# Editing a minibinder against a creatininase from Clostridia

Target, a creatininase from Clostridia or possibly one domain of it: MKNPMRWDNLTSPEIGALAKQGAIVLLPVGSTEQHGPHLPVGCDILLAAAMCERIAAELCSRGKPCVVAPSMPVCNSRHHMNFAGSMTLRPQVYMDVLLDYCTSIAKHGFRKIVIVNGHGGNNAPTNAALVNINEALGFPVYFTGYWKGDKHAQPEILETQRGMIHACEGETSIFMALMGEDMVDPIYKETAGAPGYPLEVEDNGIVETFHRMEMHTPNGVMGNAYAATREKGEKIVARFVKGMADALCEDRLWEQRV

Starting minibinder, 81 residues: GLKIKKKDYNELGDILLKEMEKEDFDKKKAFKKVFKVVKKLAKKYGKTKKERKFAIKPQMTFASNLLLQEKYPSIHEQMIG

Backbone model:
Amino acid sequence: MKNPMRWDNLTSPEIGALAKQGAIVLLPVGSTEQHGPHLPVGCDILLAAAMCERIAAELCSRGKPCVVAPSMPVCNSRHHMNFAGSMTLRPQVYMDVLLDYCTSIAKHGFRKIVIVNGHGGNNAPTNAALVNINEALGFPVYFTGYWKGDKHAQPEILETQRGMIHACEGETSIFMALMGEDMVDPIYKETAGAPGYPLEVEDNGIVETFHRMEMHTPNGVMGNAYAATREKGEKIVARFVKGMADALCEDRLWEQRV
Amino acid sequence: GLKIKKKDYNELGDILLKEMEKEDFDKKKAFKKVFKVVKKLAKKYGKTKKERKFAIKPQMTFASNLLLQEKYPSIHEQMIG
Repeated sequence: MKNPMRWDNLTSPEIGALAKQGAIVLLPVGSTEQHGPHLPVGCDILLAAAMCERIAAELCSRGKPCVVAPSMPVCNSRHHMNFAGSMTLRPQVYMDVLLDYCTSIAKHGFRKIVIVNGHGGNNAPTNAALVNINEALGFPVYFTGYWKGDKHAQPEILETQRGMIHACEGETSIFMALMGEDMVDPIYKETAGAPGYPLEVEDNGIVETFHRMEMHTPNGVMGNAYAATREKGEKIVARFVKGMADALCEDRLWEQRV
Repeated sequence: GLKIKKKDYNELGDILLKEMEKEDFDKKKAFKKVFKVVKKLAKKYGKTKKERKFAIKPQMTFASNLLLQEKYPSIHEQMIG
């Protein structure tokens, strides 16, 4: 049975009907980049897309039509390029592709567009792109990360961290819940990252520069992956979905102008 | 294996957060205090030298990630996912 939440599973007339209904479009953007020895390089986009499908189903159950656009699996991952399997776009190319995606969606009459991020490297270029996107379309396009629906979920549920980082307890737990435990290499039970950047790098705290991932962690992991469980992931996912759906049900969000 | 309890991680985090709120915050001085607590917790949970060494690393990883999150938010943000 086809998943009716996915744009790419629908016929052209079905897409047209959703536009007439004023449906919300969730556009997943992610990454193809190393996630330690235990998670696949597609982790970020797999999680972003799966979370969008859960959020769309919840919105539909509340009477808010919603569809998940085709995802962007390769984005801005330059800081991971010294690890095998990582793929990147230049930030300016990513911004142009994102504009074309949003323009295509808006062409069919959709006016409620949310870019849903799976990867922190996309934050800066997406925020810059929103200026151009909003100007070109004449209405606000919104941007969020799939983890932003409930800022309290991770501190309350996780044991060895308070916020998401990389290939960590939290991300591995969420991946188990969304994709299955059997999709995680058992090596995770022995996997933890090295101590992070602030211990070993002297800086003045005032000026910043670009950092490669291996400067922070030789094995690419930032956190205690061995502490991950499916149960923790399921609890966190439920919190994220509820919080994001609550936020997107606020009608005033869609009444704003550029 | 050896699992440091969530409440012990929370206590460790609170110590580091309190140090980071100081007007004269010094990263190296703060982590010397943190490491004393880390060693004490490692002795609580590990009976052999090997077990205690294994218990230290996850706590130092937790503390450094908390420092990154609180004092270097733009760098932290890039590393998410």

The binder's third helix lies across target loops around Thr160, Gly193 and Asn224. Its fourth helix and C-terminal tail reach a region lined by the target's His35, His79, Trp147, Met164 and His166.

All structures and binding effects here are computed, and however plausible, none has been measured. Each variant applies edits to the incumbent, the best binder so far, and is compared with it.

## Glycine in place of Phe62, valine in place of Met79

There is reason to expect that these edits make binding much weaker. In the incumbent, Phe62 rests against the target's Thr160 and Gln161, and Met79 sits among the target's His79, Met213 and Met222. The variant cannot be placed reliably, so its contacts are unknown. Glycine may loosen helix 3, and valine may lack the reach needed from helix 4. The starting design stays.

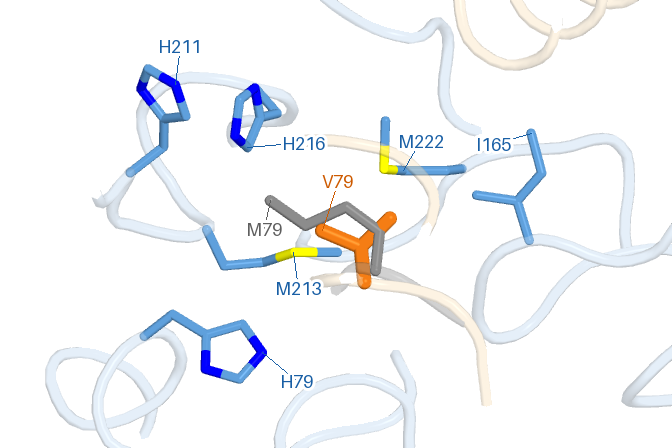
Valine in place of Met79, with the old side chain gray, the new one orange, and target residues including His79, Met213 and Met222 blue. Here and below, any dashes link polar atoms that lie close in one sampled model; the text goes by what most predictions agree on, which may be fewer bonds.

## Alanine in place of Pro58, asparagine in place of Thr61

The predicted binding change for this pair is an increase. Ala58 only grazes the target's Asn224 and Tyr226, which proline engaged. Asn61 hydrogen-bonds to the target backbone at Ala194 and Gly223, where threonine used Gly193. Removing proline may let helix 3 settle differently, consistent with the binder's Phe54 now meeting the target's Glu190. Both edits carry forward.

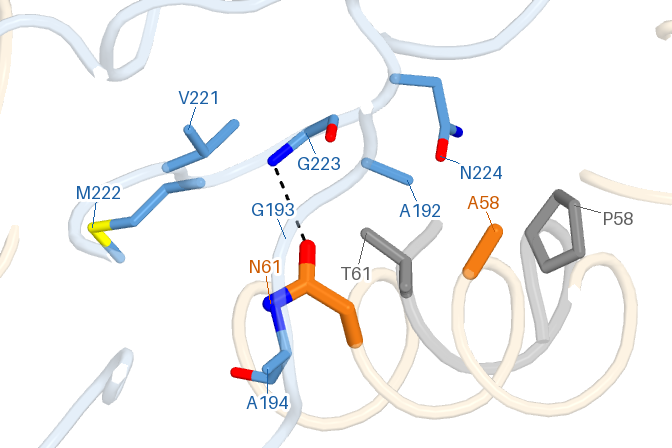
Asparagine in place of Thr61 and alanine in place of Pro58, beside the target's Gly193, Ala194, Gly223 and Asn224.

## Glutamine in place of Phe54, phenylalanine in place of Ser64, histidine in place of Ile75

In the model, this combination appears highly detrimental to binding. The ring of Phe54, on helix 3, covers the target's Glu190, Thr191, Ala192 and Tyr226, whereas glutamine just brushes the last. That loss may outweigh Phe64's new packing against the target's Pro198 and Met222 and His75's hydrogen bond to the target backbone at Thr209. The incumbent stays.

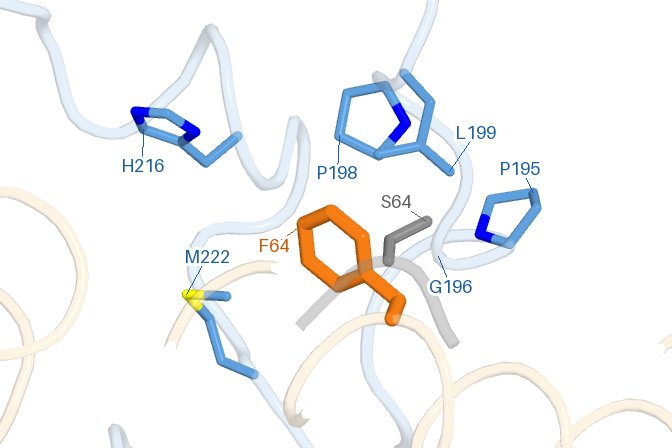
Phenylalanine in place of Ser64, near the target's Gly196, Pro198 and Met222.

## Leucine in place of Phe31, threonine in place of Asn61, methionine in place of Phe62

There is reason to expect that these edits make binding stronger. Leu31, on helix 2, gives up contact with the target's Pro198. The restored Thr61 again hydrogen-bonds to the target backbone at Gly193, and flexible Met62 settles against the target's Thr160, which phenylalanine was only skimming. The binder's Lys57, Ala58 and Asn65 also gain contacts, suggesting a better seated helix 3, though no single edit can take the credit. All three carry forward.

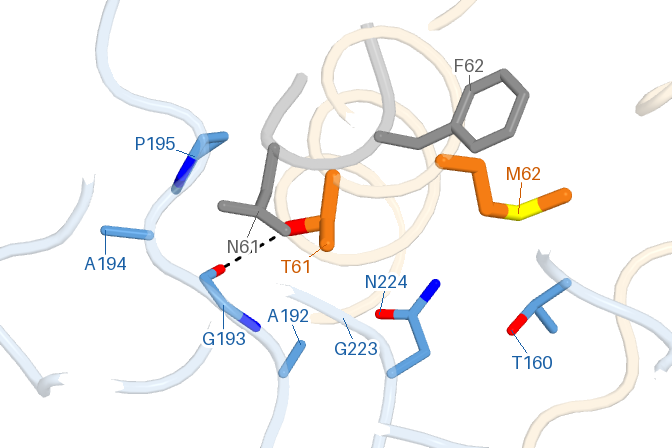
Threonine in place of Asn61 and methionine in place of Phe62, with the target's Thr160, Gly193, Gly223 and Asn224.

## Methionine in place of Lys57, leucine in place of Met79

The computed binding change is essentially none. Met57 keeps lysine's contact with the target's Ala192 and adds its Pro195. Leu79 still lies against the target's Met213 and Met222, exchanging its His79 for His216, so leucine seems an adequate nonpolar substitute. The incumbent stays.

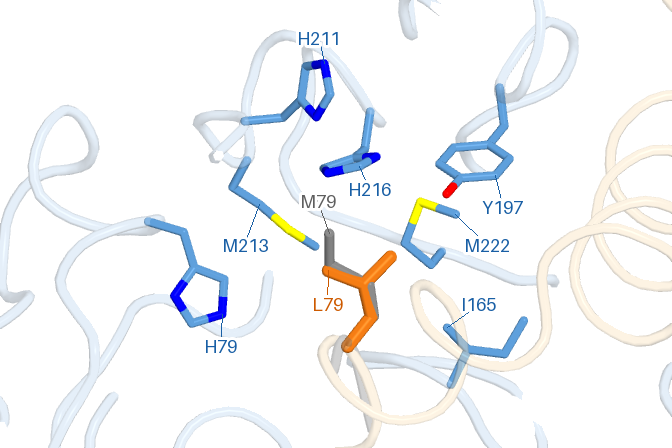
Leucine in place of Met79, among the target's His79, Met213, His216 and Met222.

## Arginine in place of Phe54, glutamine in place of Glu70

These edits appear strongly detrimental to predicted binding. Of the target patch under Phe54, arginine retains only Tyr226. Neutral Gln70 loses glutamate's salt bridge to the target's Arg162. Either loss could loosen helix 3's hold, and neither edit is kept.

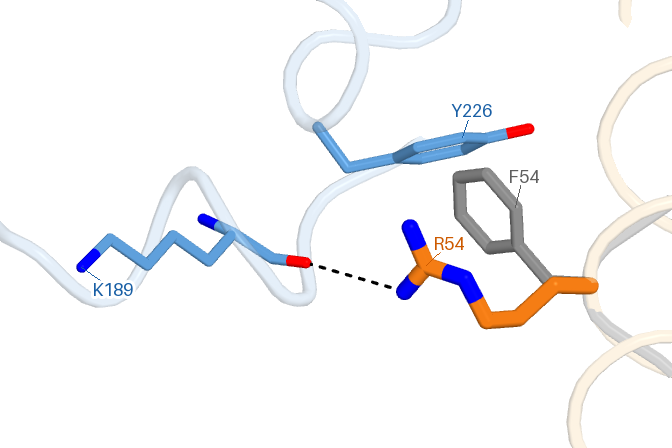
Arginine in place of Phe54, with the old binder laid onto the new pose, near the target's Lys189 and Tyr226.

## Leucine in place of Tyr9, aspartate in place of Gln69

There is reason to expect weaker binding from this pair. Tyr9, on helix 1, leans on the target's Thr160, while leucine hardly reaches the neighboring Glu159. Asp69 loses glutamine's hydrogen bond to the target backbone at Gly163. Both replacements may be too short, and the incumbent stays.

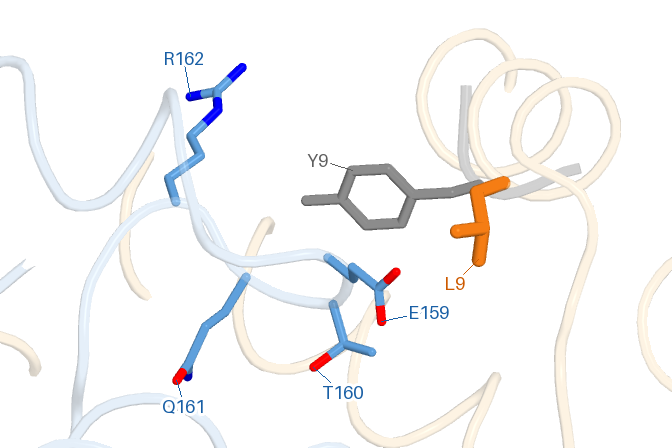
Leucine in place of Tyr9, beside the target's Glu159 and Thr160.

## Alanine in place of Phe54, arginine in place of Met60, serine in place of Asn65

The predicted binding change is a large decrease. Ala54 has no lasting contact with the target, and Ser65 largely loses asparagine's packing against the target's Ile165. Arg60 gains a salt bridge to the target's Glu200, apparently too little to repay the lost packing along helix 3. The edits are dropped.

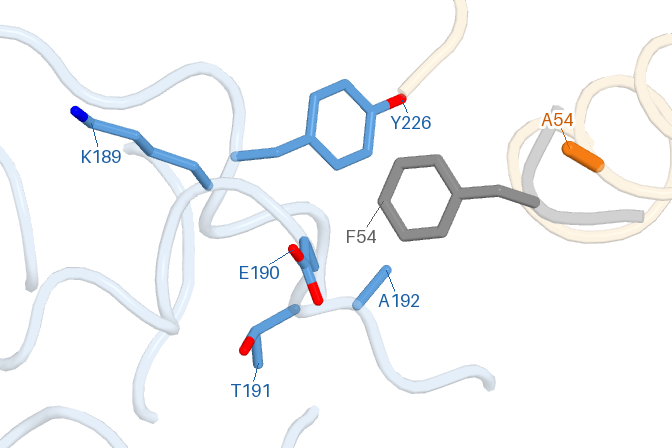
Alanine in place of Phe54, with the target's Glu190, Thr191, Ala192 and Tyr226.

## Glycine in place of Ala58, serine in place of Tyr72

This pair appears very detrimental to modelled binding. Gly58 loses alanine's backbone hydrogen bond to the target's Asn224 and its packing against the target's Tyr226. Ser72, in the loop after helix 3, still hydrogen-bonds to the target's Asp203 but lacks tyrosine's packing there. Less buried surface and a more flexible helix are plausible causes. The incumbent stays.

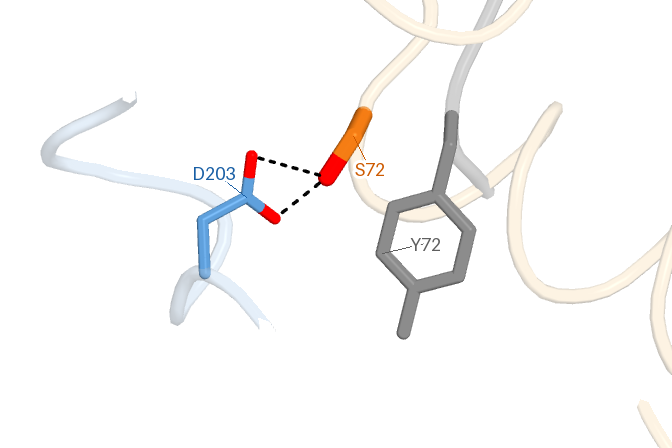
Serine in place of Tyr72, beside the target's Asp203.

## Isoleucine in place of Lys28, serine in place of Met62, tyrosine in place of Gln78

There is reason to expect that these edits make binding neither stronger nor weaker. Ile28, unlike lysine, reaches the target's Leu199. Ser62 trades packing against the target's Thr160 for a hydrogen bond to its backbone. Tyr78 keeps the backbone bond with the target's Gly121 and adds packing against its His79 and Phe210. Contacts lost by the binder's Leu2 and Ile75 may offset these gains. The incumbent stays.

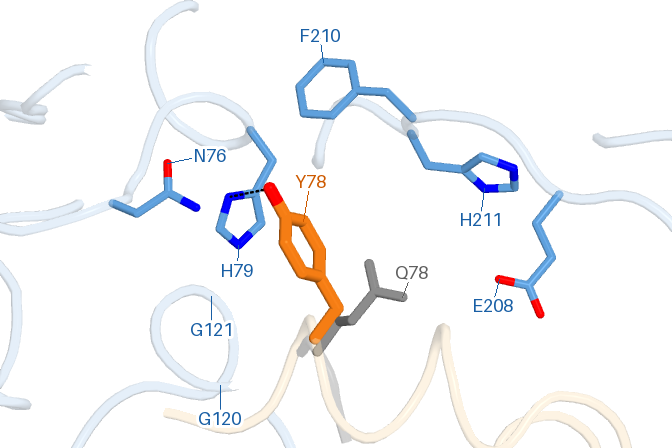
Tyrosine in place of Gln78, near the target's His79, Gly121 and Phe210.

## Isoleucine in place of Lys27, serine in place of Phe54, glutamate in place of Gln69

The computed binding change is a steep decrease. Ile27 gains packing against the target's Tyr197 and Glu202, but Ser54 and Glu69 both disengage from the target. Removal of the binder's Phe54 ring is again a likely contributor, alongside the lost hydrogen bond to the target's Gly163. Nothing carries forward.

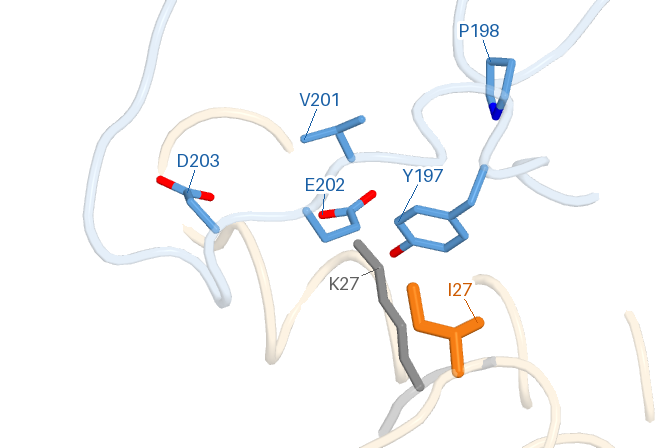
Isoleucine in place of Lys27, near the target's Tyr197, Pro198 and Glu202.

## Methionine in place of Lys27, tryptophan in place of Lys28

These helix 2 edits appear highly detrimental to predicted binding. Lys27 only brushes the target around Val201, and Lys28 has no stable contact. Afterward, Met27 makes no lasting contact and Trp28 just skims the target's Tyr197. The contacts do not explain so large a drop. The incumbent stays.

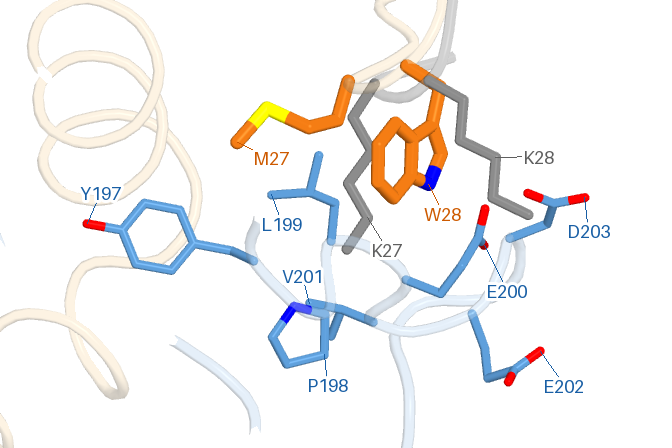
Methionine in place of Lys27 and tryptophan in place of Lys28, with the target's Tyr197 through Asp203.

## Isoleucine in place of Asn65, valine in place of Ile75

There is reason to expect about the same binding with these edits. Ile65 keeps asparagine's packing against the target's Ile165 and extends it to the target's Gln161. The smaller Val75 draws back from the target's His211 and His216, so gain and loss may cancel. Neither edit is kept.

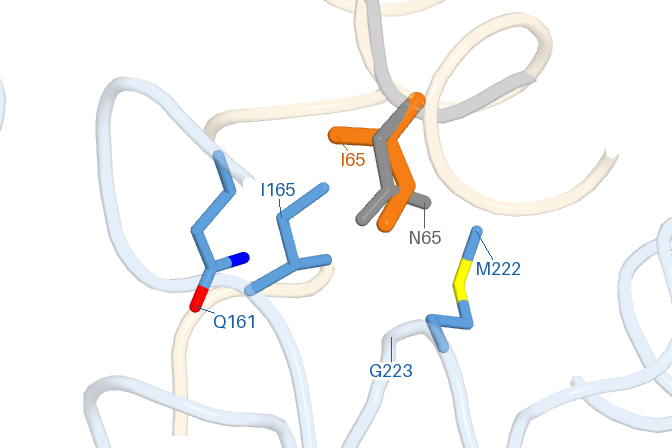
Isoleucine in place of Asn65, beside the target's Gln161 and Ile165.

## Methionine in place of Ala58, histidine in place of Ile80, lysine in place of Gly81

The predicted binding change is a large decrease. In the incumbent's tail, Ile80 nestles against the target's Trp147 and Met164, while the Gly81 backbone hydrogen-bonds to the target's His35, Ile165 and His166. No trustworthy arrangement emerges for the variant. A bulkier, more polar tail may fit poorly, though Met58 could also crowd the target's Asn224. The incumbent stays.

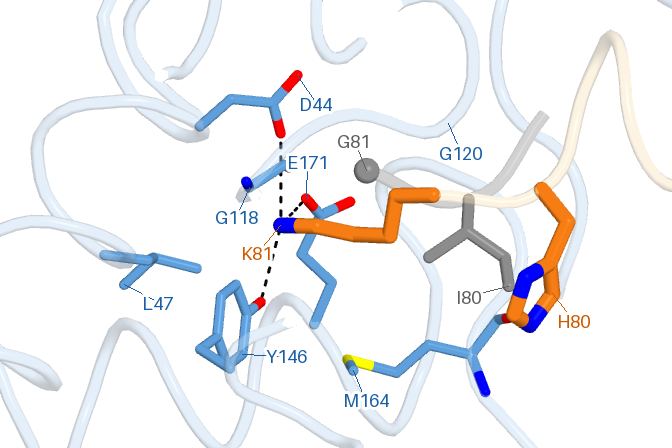
Lysine in place of Gly81 and histidine in place of Ile80, with the target's Asp44, Gly120, Met164 and Glu171.

## Methionine in place of Gln59, glutamate in place of Ser74

This pair appears beneficial to modelled binding. Binder position 59 has no steady partner on the target before or after. On helix 4, Ser74's hydrogen bond to the target's Glu208 gives way to a close approach of like charges, normally unfavorable. The contacts do not explain the gain, though both new residues generally suit helices and might stabilize the binder. Both edits carry forward.

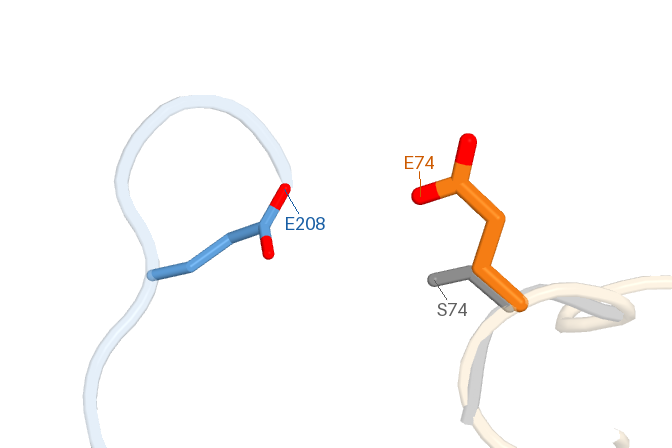
Glutamate in place of Ser74, beside the target's Glu208.

## Tyrosine in place of Leu67, tyrosine in place of Glu77, leucine in place of Met79

There is reason to expect that these edits leave binding about unchanged. Tyr67 newly meets the target's Pro198 and Leu199, and Tyr77 engages the target's Asn123, which glutamate only grazed. Leu79 holds the target's His216 and Met222 but loses its Met213. Other losses, including the binder's Lys3 salt bridge to the target's Glu159, may balance the gains. The incumbent stays.

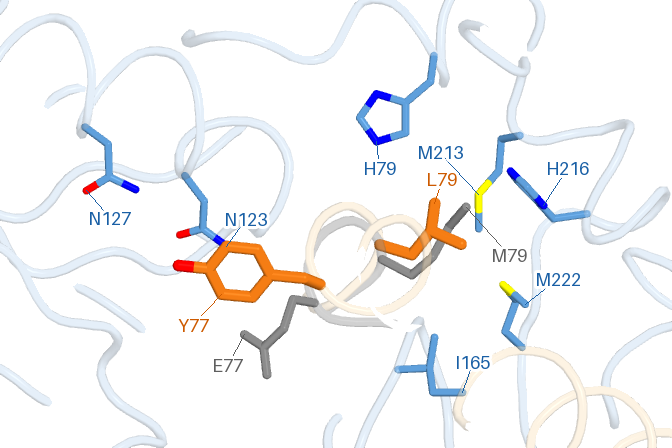
Leucine in place of Met79 and tyrosine in place of Glu77, with the target's Asn123, Met213, His216 and Met222.

## Leucine in place of Tyr9, isoleucine in place of Gly81

The computed binding change is a decrease. Leu9 again loses firm contact with the target's Thr160. Ile81 adds packing against target residues including Trp147, Met164 and Glu171, but loses glycine's backbone hydrogen bond to the target's His35. Either edit could be responsible, and neither is kept.

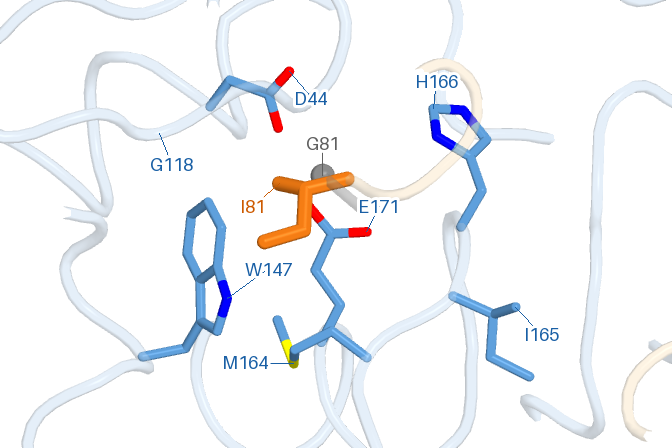
Isoleucine in place of Gly81, among the target's Trp147, Met164, His166 and Glu171.

## The final design

The best design overall: GLKIKKKDYNELGDILLKEMEKEDFDKKKALKKVFKVVKKLAKKYGKTKKERKFAIKAMMTMASNLLLQEKYPEIHEQMIG

It carries leucine in place of Phe31, alanine in place of Pro58, methionine in place of both Gln59 and Phe62, and glutamate in place of Ser74. Its interface is modelled with confidence, and it is predicted to bind far better than the starting design.

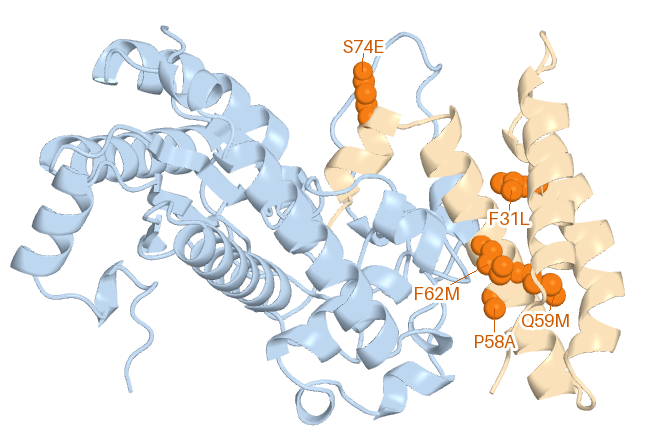
The final complex, with the target pale blue, the binder pale orange, and side chains that differ from the start as orange spheres.

## What this target wants from a binder

The predictions favor a well-seated helix 3 and a tail held by backbone hydrogen bonds. Because edits always come in groups, each positional preference is an inference.

On helix 3, the clearest preference is for aromatic Phe54 over the target's Glu190 to Ala192 and Tyr226: every variant replacing it fares far worse. The favored helix also has alanine at 58, threonine or asparagine at 61, and acidic Glu70 facing the target's Arg162. Methionine or serine appears acceptable at binder position 62, and asparagine or isoleucine at 65. Elsewhere on the binder, the predictions favor keeping the rings of Tyr9 and Tyr72.

At the binder's C-terminal end, they favor methionine or leucine at 79 against the target's Met222, nonpolar Ile80 against the target's Trp147 and Met164, and a small Gly81 whose backbone reaches the target's histidines.

They argue against glycine in helix 3, acidic replacements for the binder's Gln69, a bulky polar tail, and making the binder's Lys27 and Lys28 both hydrophobic. Variants with extra aromatic packing from binder positions 64, 67, 77 or 78 show no predicted gain.